Biochemist: The target is a DUF2299 domain-containing protein from the Asgard group, possibly just one domain of it, and the design is a 78-residue minibinder.

Target: MIQPNQLVEQYIQLVSKPFQAMPEYDGLESVHMLYETAWVRILVIRSEEKPDCASIEVETSLPLNASRTSCDCDESKAAKELLDGMILHLKYMADLCTQGFQADLVGPDCLWTVSKEFNEIPSEDIFRFLCPPNWREFR

Starting design: DDDYDKIKTFTNPKGRTQTIYFKKDDDGNFYYAMVLFLKDGVITVKATFYKNGSLSIKEIDDDGDETEIYSEEIDDNQ

A model of the two together, with the target as the first chain:
């Protein structure tokens, strides 16, 4: 399970570099992975327009994708495990919204997304909220 | 119903649907306000989100009876 101080260290390494636009984003942005799990991606986005700022974007597909792994052997137990995973990720995204992240449903796969722009290094409390849930499916 | 600022719906290939209702906070930022999860057109789970971070999740059975399977209330006495 990732700790907040590890995310802080990785974030500082990413934003300490001079801005360098990436061709994949029309030469206007840089996008780097801060951290990921099987169901959550945390991205740091910088733009040529505001090179001193960085946005943190969190994406998850788990609320919808929990239904894609249903099995026939024990529907009541499997449904409960999927609901537990869904609850954890719903809470995680909702908690980020209380910290001023803006919610959306983004992309062709309709990923749950929250994002916030920062003009300075975020507080350690923000990084505590960014730590994704540890759901049992990955043991 | 008329209190929601944006509504988005998606159905995956296995027929599970989410309908997400958004509200704006005082700064104009969208937050998730309510989600309905459906299986084969029938609502099975309802999640309600509050601006203060409180969350209520209810499971809905075949008779339409709701059972709260998760509840978290944030204490605003601070």

How does it sit?

Structural biologist: Every structure and binding outcome here is predicted by computer, not measured. The binder lays its β-strands across a target helix and the neighboring strands. Binder I69, Y70, I57, L55 and F49 follow the helix from L83 to A94, while Q18, I20, Y32 and V35 gather around target W112. Binder K6 and K8 form salt bridges with target D104, and E72 forms one with target K91.

Biochemist: The first step makes three mutations: F to Y at position 10, R to E at 16, and Y to M at 32. F10 touches target L64 and C110, R16 grazes L64 and S67, and Y32 lies among M93, C97, A103, W112 and V114, hydrogen-bonding to the backbone of D104 and T113. Is the variant a stronger or weaker binder?

Structural biologist: Stronger, as predicted, so it becomes the parent sequence. The pose shifts. Y10 lies along target L105, G107, P108 and C110 and hydrogen-bonds to the P108 backbone, while E16 meets L64. M32 nestles among target M93, A94, C97 and W112. A flexible, nonpolar side chain may suit that hydrophobic patch, though no mutation can be credited alone.

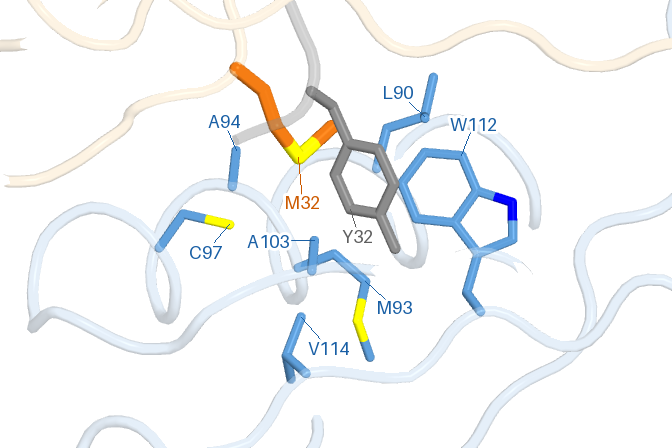
Y to M at position 32 near target M93, C97 and W112, with the old side chain gray, the new one orange and target residues blue. Dashes in these pictures mark polar contacts in a single prediction; only those that persist from model to model count as bonds in the text.

Biochemist: Next come F to Y at position 30, F to L at 37, and E to L at 59. F30 skims target C97 and Q102, F37 contacts L62 and M86, and E59 hydrogen-bonds to S70. Is binding preserved, improved or reduced?

Structural biologist: Greatly reduced in the prediction, so the parent sequence stays. Y30 makes backbone hydrogen bonds with target Q102 and A103, L37 touches L64 and M86, and L59 meets T69 and L83. Losing an aromatic ring and a polar contact may outweigh those gains.

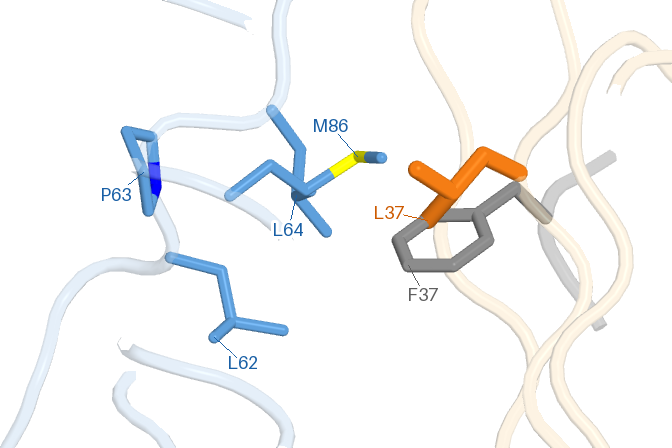
F to L at position 37, with target L62, L64 and M86.

Biochemist: Take T to P at position 9, E to D at 16, I to V at 20, and E to R at 72. T9 brushes target L105, E16 touches L64, I20 rests against L105 and W112, and E72 pairs with K91. Weaker or stronger?

Structural biologist: Predicted to be far weaker, with no reliable placement on the target. Proline could disrupt the binder's first strand, and arginine would bring a positive charge toward target K91.

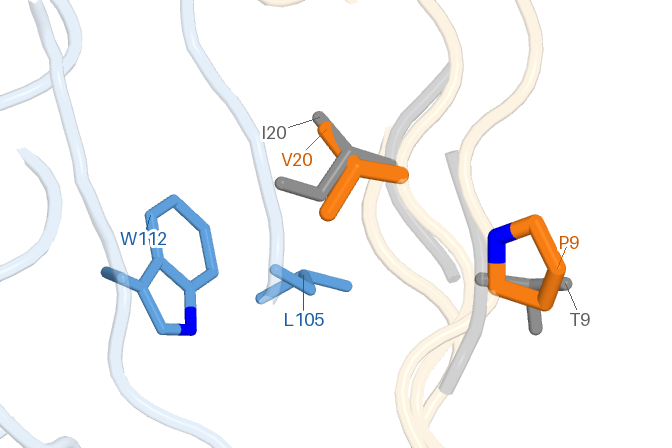
I to V at position 20 and T to P at 9, overlaid on the parent pose by target L105 and W112.

Biochemist: Now K to R at position 8, T to A at 9, F to L at 22, and E to I at 59. K8 pairs with target D104, T9 brushes L105, F22 covers A103, and E59 bonds to S70. Does it bind more or less avidly?

Structural biologist: Much less avidly, the model suggests. A9 and L22 keep similar contacts and I59 reaches target L83, but R8 trades the D104 salt bridge for contact with L105. The pose shifts and binder Y10 loses its hydrogen bond, so that edge probably loosens.

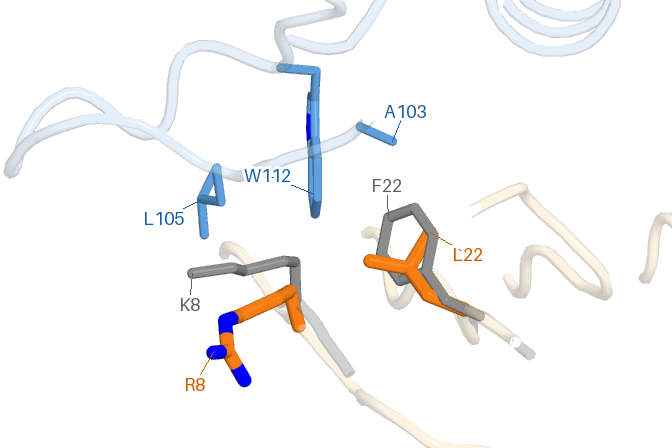
K to R at position 8 and F to L at 22 near target A103 and L105, with the old binder overlaid on the new pose.

Biochemist: Y31 only grazes target C97. What is your best estimate for Y to R at position 31?

Structural biologist: It strengthens binding, by this estimate, and joins the parent sequence. R31 also just grazes C97, but binder N29 gains a hydrogen bond to the backbone of target T98. The benefit may be indirect, with a charged side chain suiting this peripheral spot.

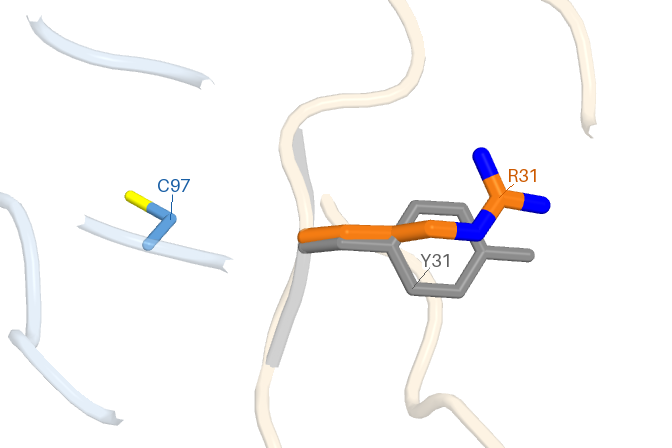
Y to R at position 31, beside target C97.

Biochemist: Consider N to D at position 12, M to L at 34, S to V at 56, and I to V at 60. N12 skims target L64 and P108, and the others make no lasting contact. Stronger or weaker than the parent sequence?

Structural biologist: Stronger in the prediction, and all four are carried forward. D12 merely brushes target P108, and the rest still stay off the target, so the contacts don't explain it. Valine favors β-strands, and position 56 might steady the sheet.

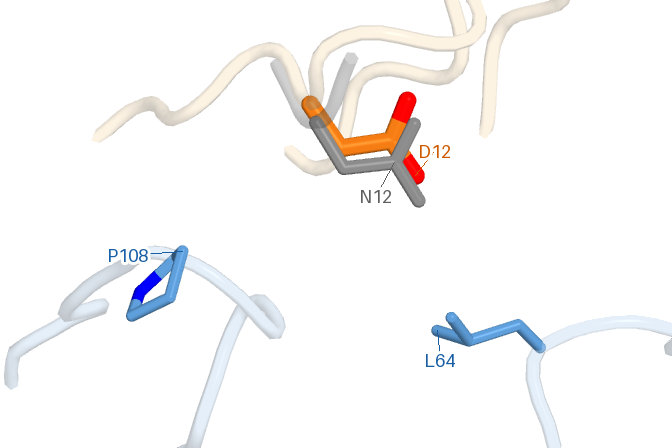
N to D at position 12, near target L64 and P108.

Biochemist: L55 leans against target K91. Is binding preserved, improved or reduced by L to K at position 55?

Structural biologist: Reduced, the model says. K55 gains a salt bridge with target D95, but sits close to the like charge of K91, and the pose shifts. Leucine probably fits the hydrocarbon stem of K91 better than a charged residue does.

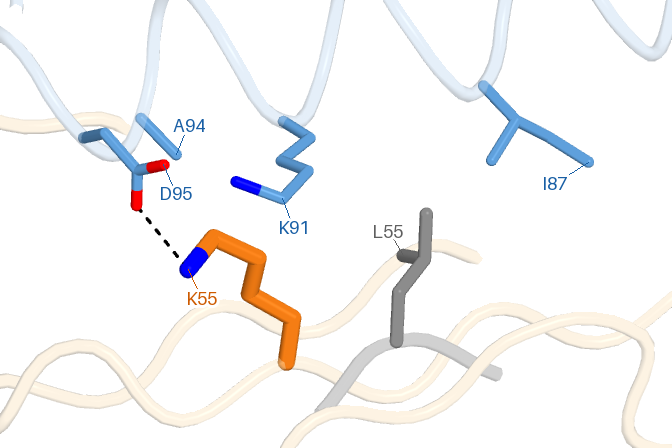
L to K at position 55, with target K91 and D95.

Biochemist: Then K to S at position 6, Q to F at 18, and I to Y at 20. K6 hydrogen-bonds to target Q102, Q18 touches L64 and C110 and hydrogen-bonds to W112, and I20 contacts L105 and W112. Weaker or stronger?

Structural biologist: Far weaker, as computed. S6 loses contact, F18 keeps only target L64, and Y20 keeps only W112. Binder K8 also loses its salt bridge. The rings may crowd this region, and phenylalanine cannot replace glutamine's hydrogen bond.

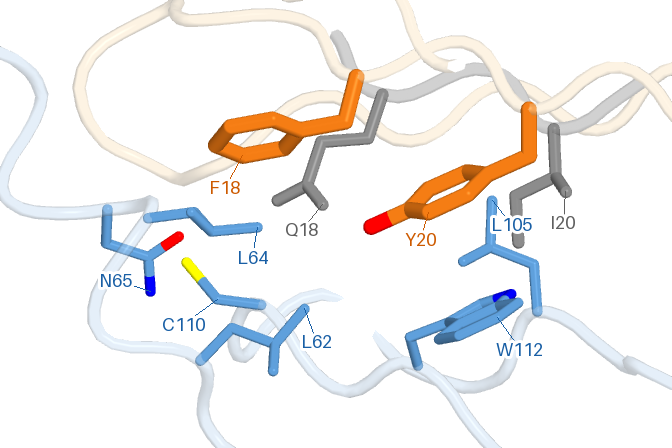
Q to F at position 18 and I to Y at 20, around target L64, L105 and W112.

Biochemist: What about E to I at position 16, M to F at 32, and E to Q at 59? E16 is now clear of the target, M32 sits among M93, A94, C97 and W112, and E59 has a salt bridge and a hydrogen bond with R68. More or less avid?

Structural biologist: Less avid, it seems from the prediction. I16 stays clear and F32 keeps methionine's neighbors, but Q59 lets go of target R68. The missing negative charge is a plausible cause, though the stiffer ring at 32 could contribute.

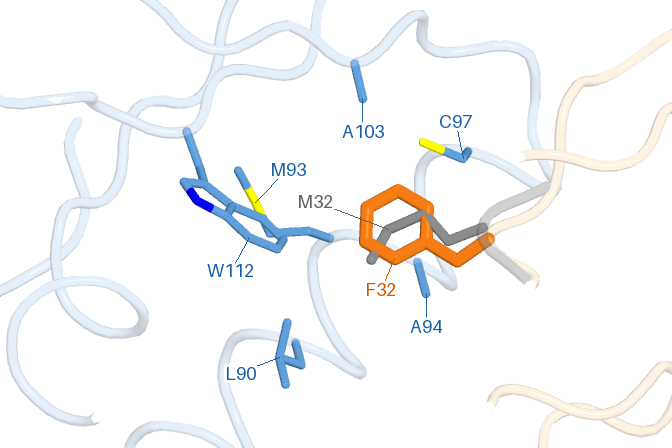
M to F at position 32, among target M93, A94, C97 and W112.

Biochemist: This step has S to A at position 54, D to N at 65, E to D at 73, and D to E at 76, none in lasting contact with the target. Do they strengthen, weaken or preserve binding?

Structural biologist: They preserve it, by this estimate, and the parent sequence is kept. The new residues also stay off the target. Binder E59 loses its salt bridge with target R68, which suggests that the bridge alone is not decisive.

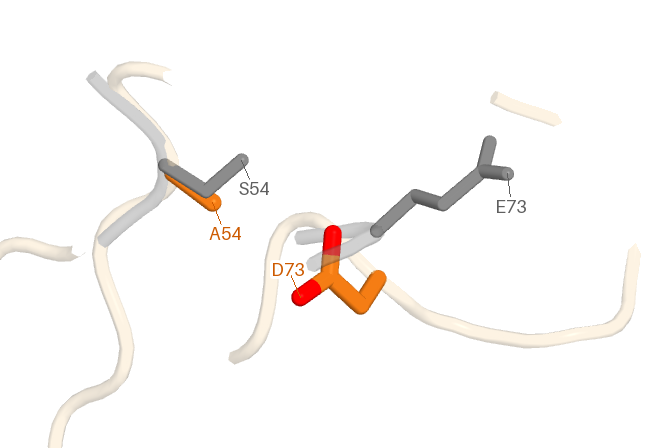
S to A at position 54 and E to D at 73, with no target residue near enough to draw.

Biochemist: R31 has only that glancing contact with target C97. Is R to M at position 31 stronger or weaker?

Structural biologist: Predicted weaker. M31 settles against target C97 and T98, while binder Q18 loses touch with target L64. More local contact is no guarantee. Arginine outperforms both methionine and tyrosine, perhaps because this position prefers a charge.

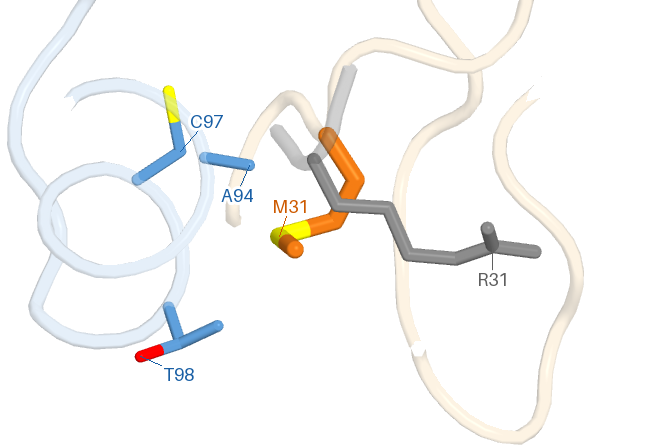
R to M at position 31, with target A94, C97 and T98.

Biochemist: Next are P to W at position 13, I to T at 57, T to K at 67, and E to G at 72. P13 skims target P108, I57 contacts M86 and I87, T67 grazes R68, and E72 pairs with K91. Is binding preserved, improved or reduced?

Structural biologist: Sharply reduced, and the model cannot place the binder with confidence. Threonine offers the target helix less nonpolar surface, glycine removes a salt bridge, and lysine could repel target R68. Any might matter.

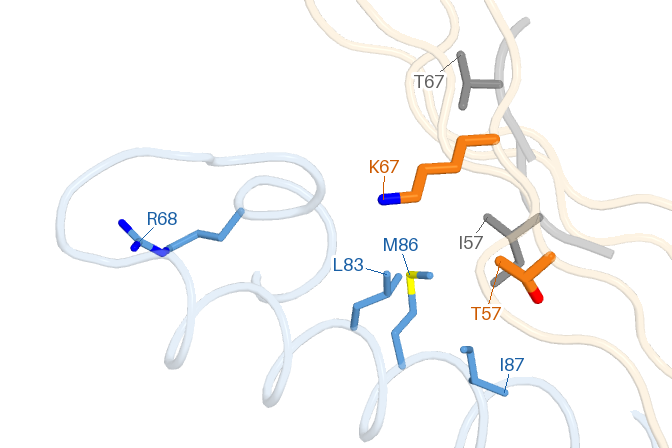
I to T at position 57 and T to K at 67, near target R68, M86 and I87.

Biochemist: Take K to G at position 8, Y to V at 10, and M to F at 32. K8 pairs with target D104, Y10 lines the stretch from L105 to C110, and M32 occupies the patch by W112. Weaker or stronger?

Structural biologist: Far weaker by prediction, with no trustworthy pose. F32 gives a smaller loss in its earlier combination, so suspicion falls on stripping the first strand of its salt bridge and its ring.

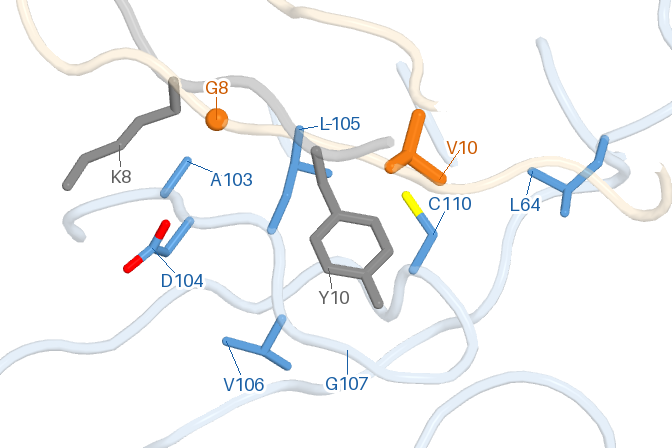
Y to V at position 10 and K to G at 8, overlaid on the parent pose by target D104, L105 and C110.

Biochemist: Now K to V at position 6, F to H at 22, N to D at 29, and T to I at 67. K6 bonds to target Q102, F22 covers A103, N29 bonds to the T98 backbone and touches G100, and T67 grazes R68. More or less avid?

Structural biologist: Much less avid, it appears, and the predicted placement is unreliable. Aspartate cannot donate a side-chain hydrogen bond as asparagine does, which could matter beside the carbonyls ending the target helix. The other mutations may share the blame.

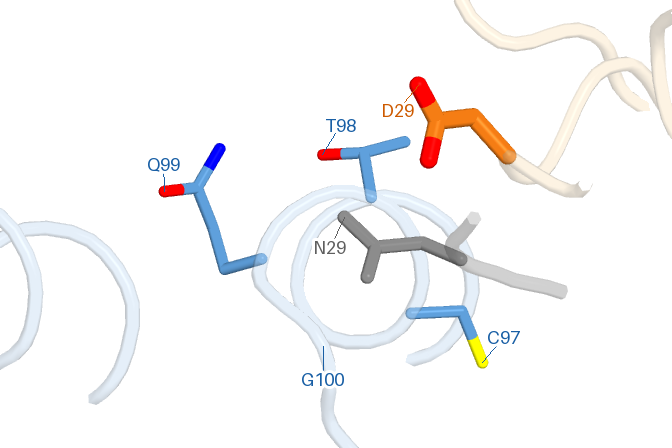
N to D at position 29, overlaid on the parent pose by target T98 and G100.

Biochemist: Your best estimate for I to L at position 20, F to W at 30, I to V at 69, and E to Q at 72? I20 contacts target L105 and W112, F30 skims C97 and Q102, I69 touches L83, and E72 pairs with K91.

Structural biologist: They weaken binding greatly, by this estimate. L20 keeps its partners, W30 brushes target Q102, V69 hardly reaches L83, and Q72 offers K91 a hydrogen bond in place of the salt bridge. Binder K6 and N29 lose hydrogen bonds too, so small losses may add up.

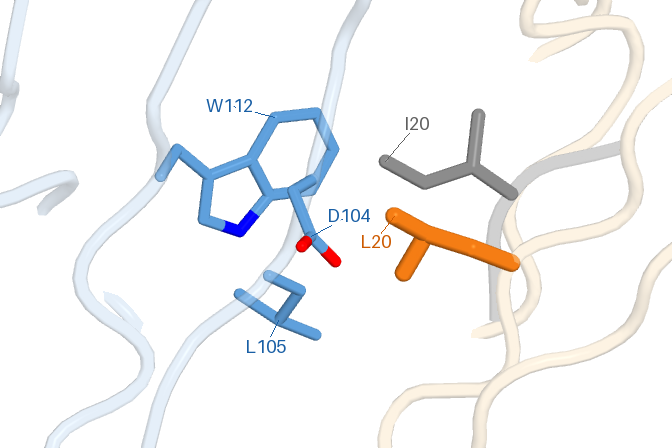
I to L at position 20, with target L105 and W112.

Biochemist: Back to L55, which rests against target K91. Is L to E at position 55 stronger or weaker?

Structural biologist: Much weaker, in the model. E55 still touches K91 but forms no salt bridge, and small gains at binder Y10 and Q18 don't compensate. Since both charges fare worse, the position probably needs a nonpolar side chain.

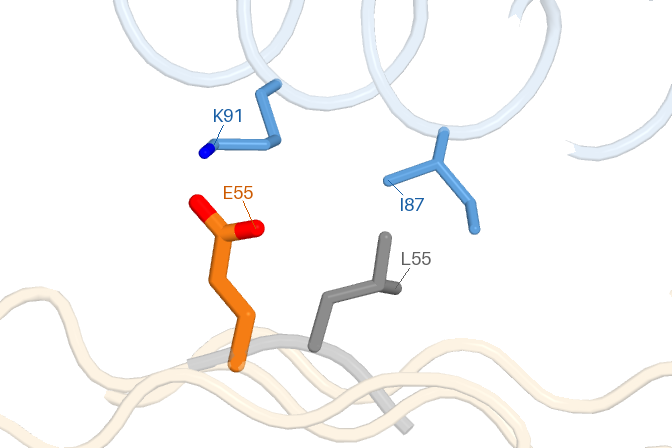
L to E at position 55, beside target I87 and K91.

Biochemist: Then F to W at position 22, N to H at 29, and T to E at 67. F22 covers target A103, N29 meets T98 and G100, and T67 grazes R68. Is binding preserved, improved or reduced?

Structural biologist: Predicted to be greatly reduced. W22 still covers target A103, H29 keeps G100 but loses the T98 bond, and E67 makes no lasting contact. Hydrogen bonds from binder K6 and Y10 also vanish, perhaps because the larger side chains disturb the fit.

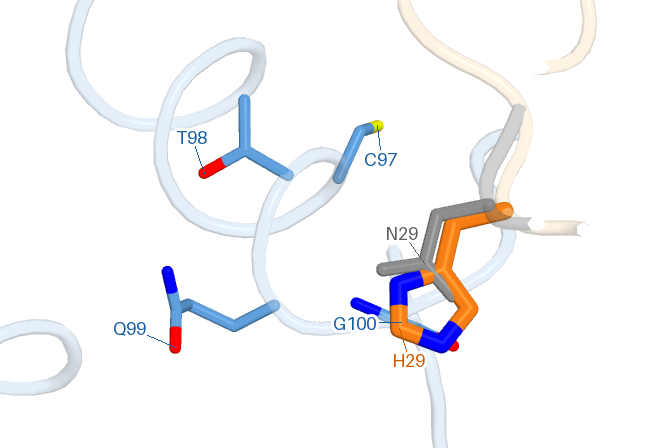
N to H at position 29, near target T98 and G100.

Biochemist: Consider F to L at position 49, I to M at 57, E to D at 59, and Y to F at 70. F49 contacts target L90 and A94, I57 touches M86 and I87, E59 pairs with R68, and Y70 rests on I87. Weaker or stronger?

Structural biologist: Weaker, as computed. M57 adds contact with target L90 and F70 keeps I87, but L49 only skims the helix and D59 loses R68. Those shorter side chains probably lack the reach.

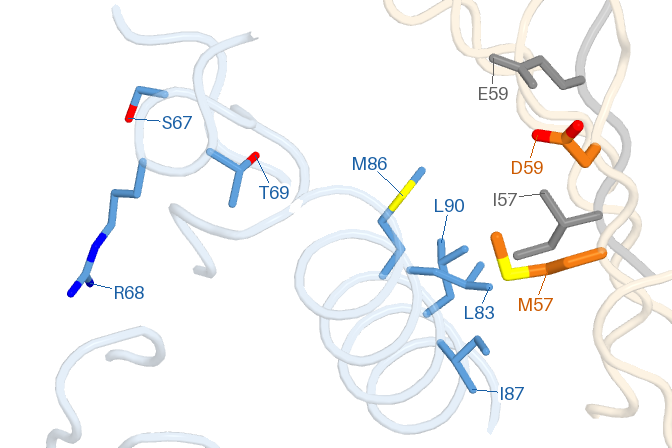
I to M at position 57 and E to D at 59, with target R68, M86, I87 and L90.

Biochemist: What of Y to W at position 10, Q to W at 18, N to G at 29, and E to D at 72? Y10, Q18 and N29 hydrogen-bond to target P108, W112 and T98 respectively, and E72 pairs with K91. More or less avid?

Structural biologist: Far less avid, the prediction suggests, with no dependable pose. Two tryptophans may overcrowd the region by target C110, while glycine and aspartate may give up polar contacts elsewhere.

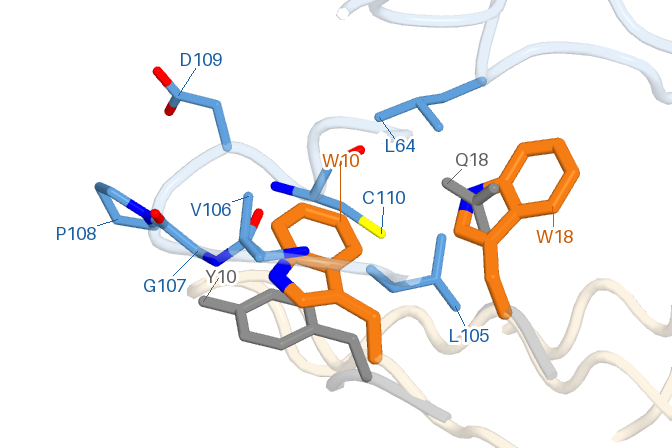
Y to W at position 10 and Q to W at 18, overlaid on the parent pose by target L64, P108 and C110.

Biochemist: Which design is best overall?

Structural biologist: The parent sequence from step six, carrying Y10, D12, E16, R31, M32, L34, V56 and V60. It is predicted to bind far better than the starting design, and its interface is modelled with confidence.

Final design: DDDYDKIKTYTDPKGETQTIYFKKDDDGNFRMALVLFLKDGVITVKATFYKNGSLVIKEVDDDGDETEIYSEEIDDNQ

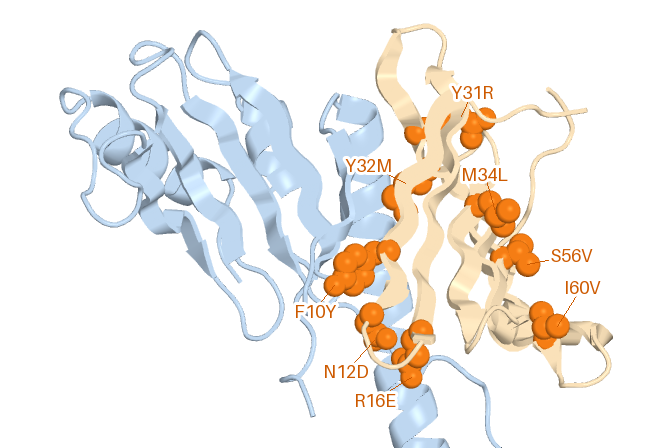
The whole final complex, with the target pale blue, the binder pale orange and side chains that differ from the start as orange spheres.

Biochemist: So what does this target want from a binder?

Structural biologist: The predictions favor a fitted hydrophobic center: binder M32, I20 and V35 around target W112, with F37, F49, L55, I57, I69 and Y70 along the helix and F22 over A103. Around it they favor hydrogen-bonding side chains, with binder Y10 at the target's P108 backbone, Q18 at W112, N29 at T98 and K6 at Q102. Binder K8 and E72 supply opposite charges for target D104 and K91, and E59 may help at R68.

Most of that comes from combined mutations, so individual roles are inferred. The clearest preferences are arginine over tyrosine or methionine at position 31, and leucine over either charge at 55. The predictions also argue against crowding positions 10, 18 and 20 with larger rings, trimming the side chains on the target helix, or giving up the polar contacts around the rim.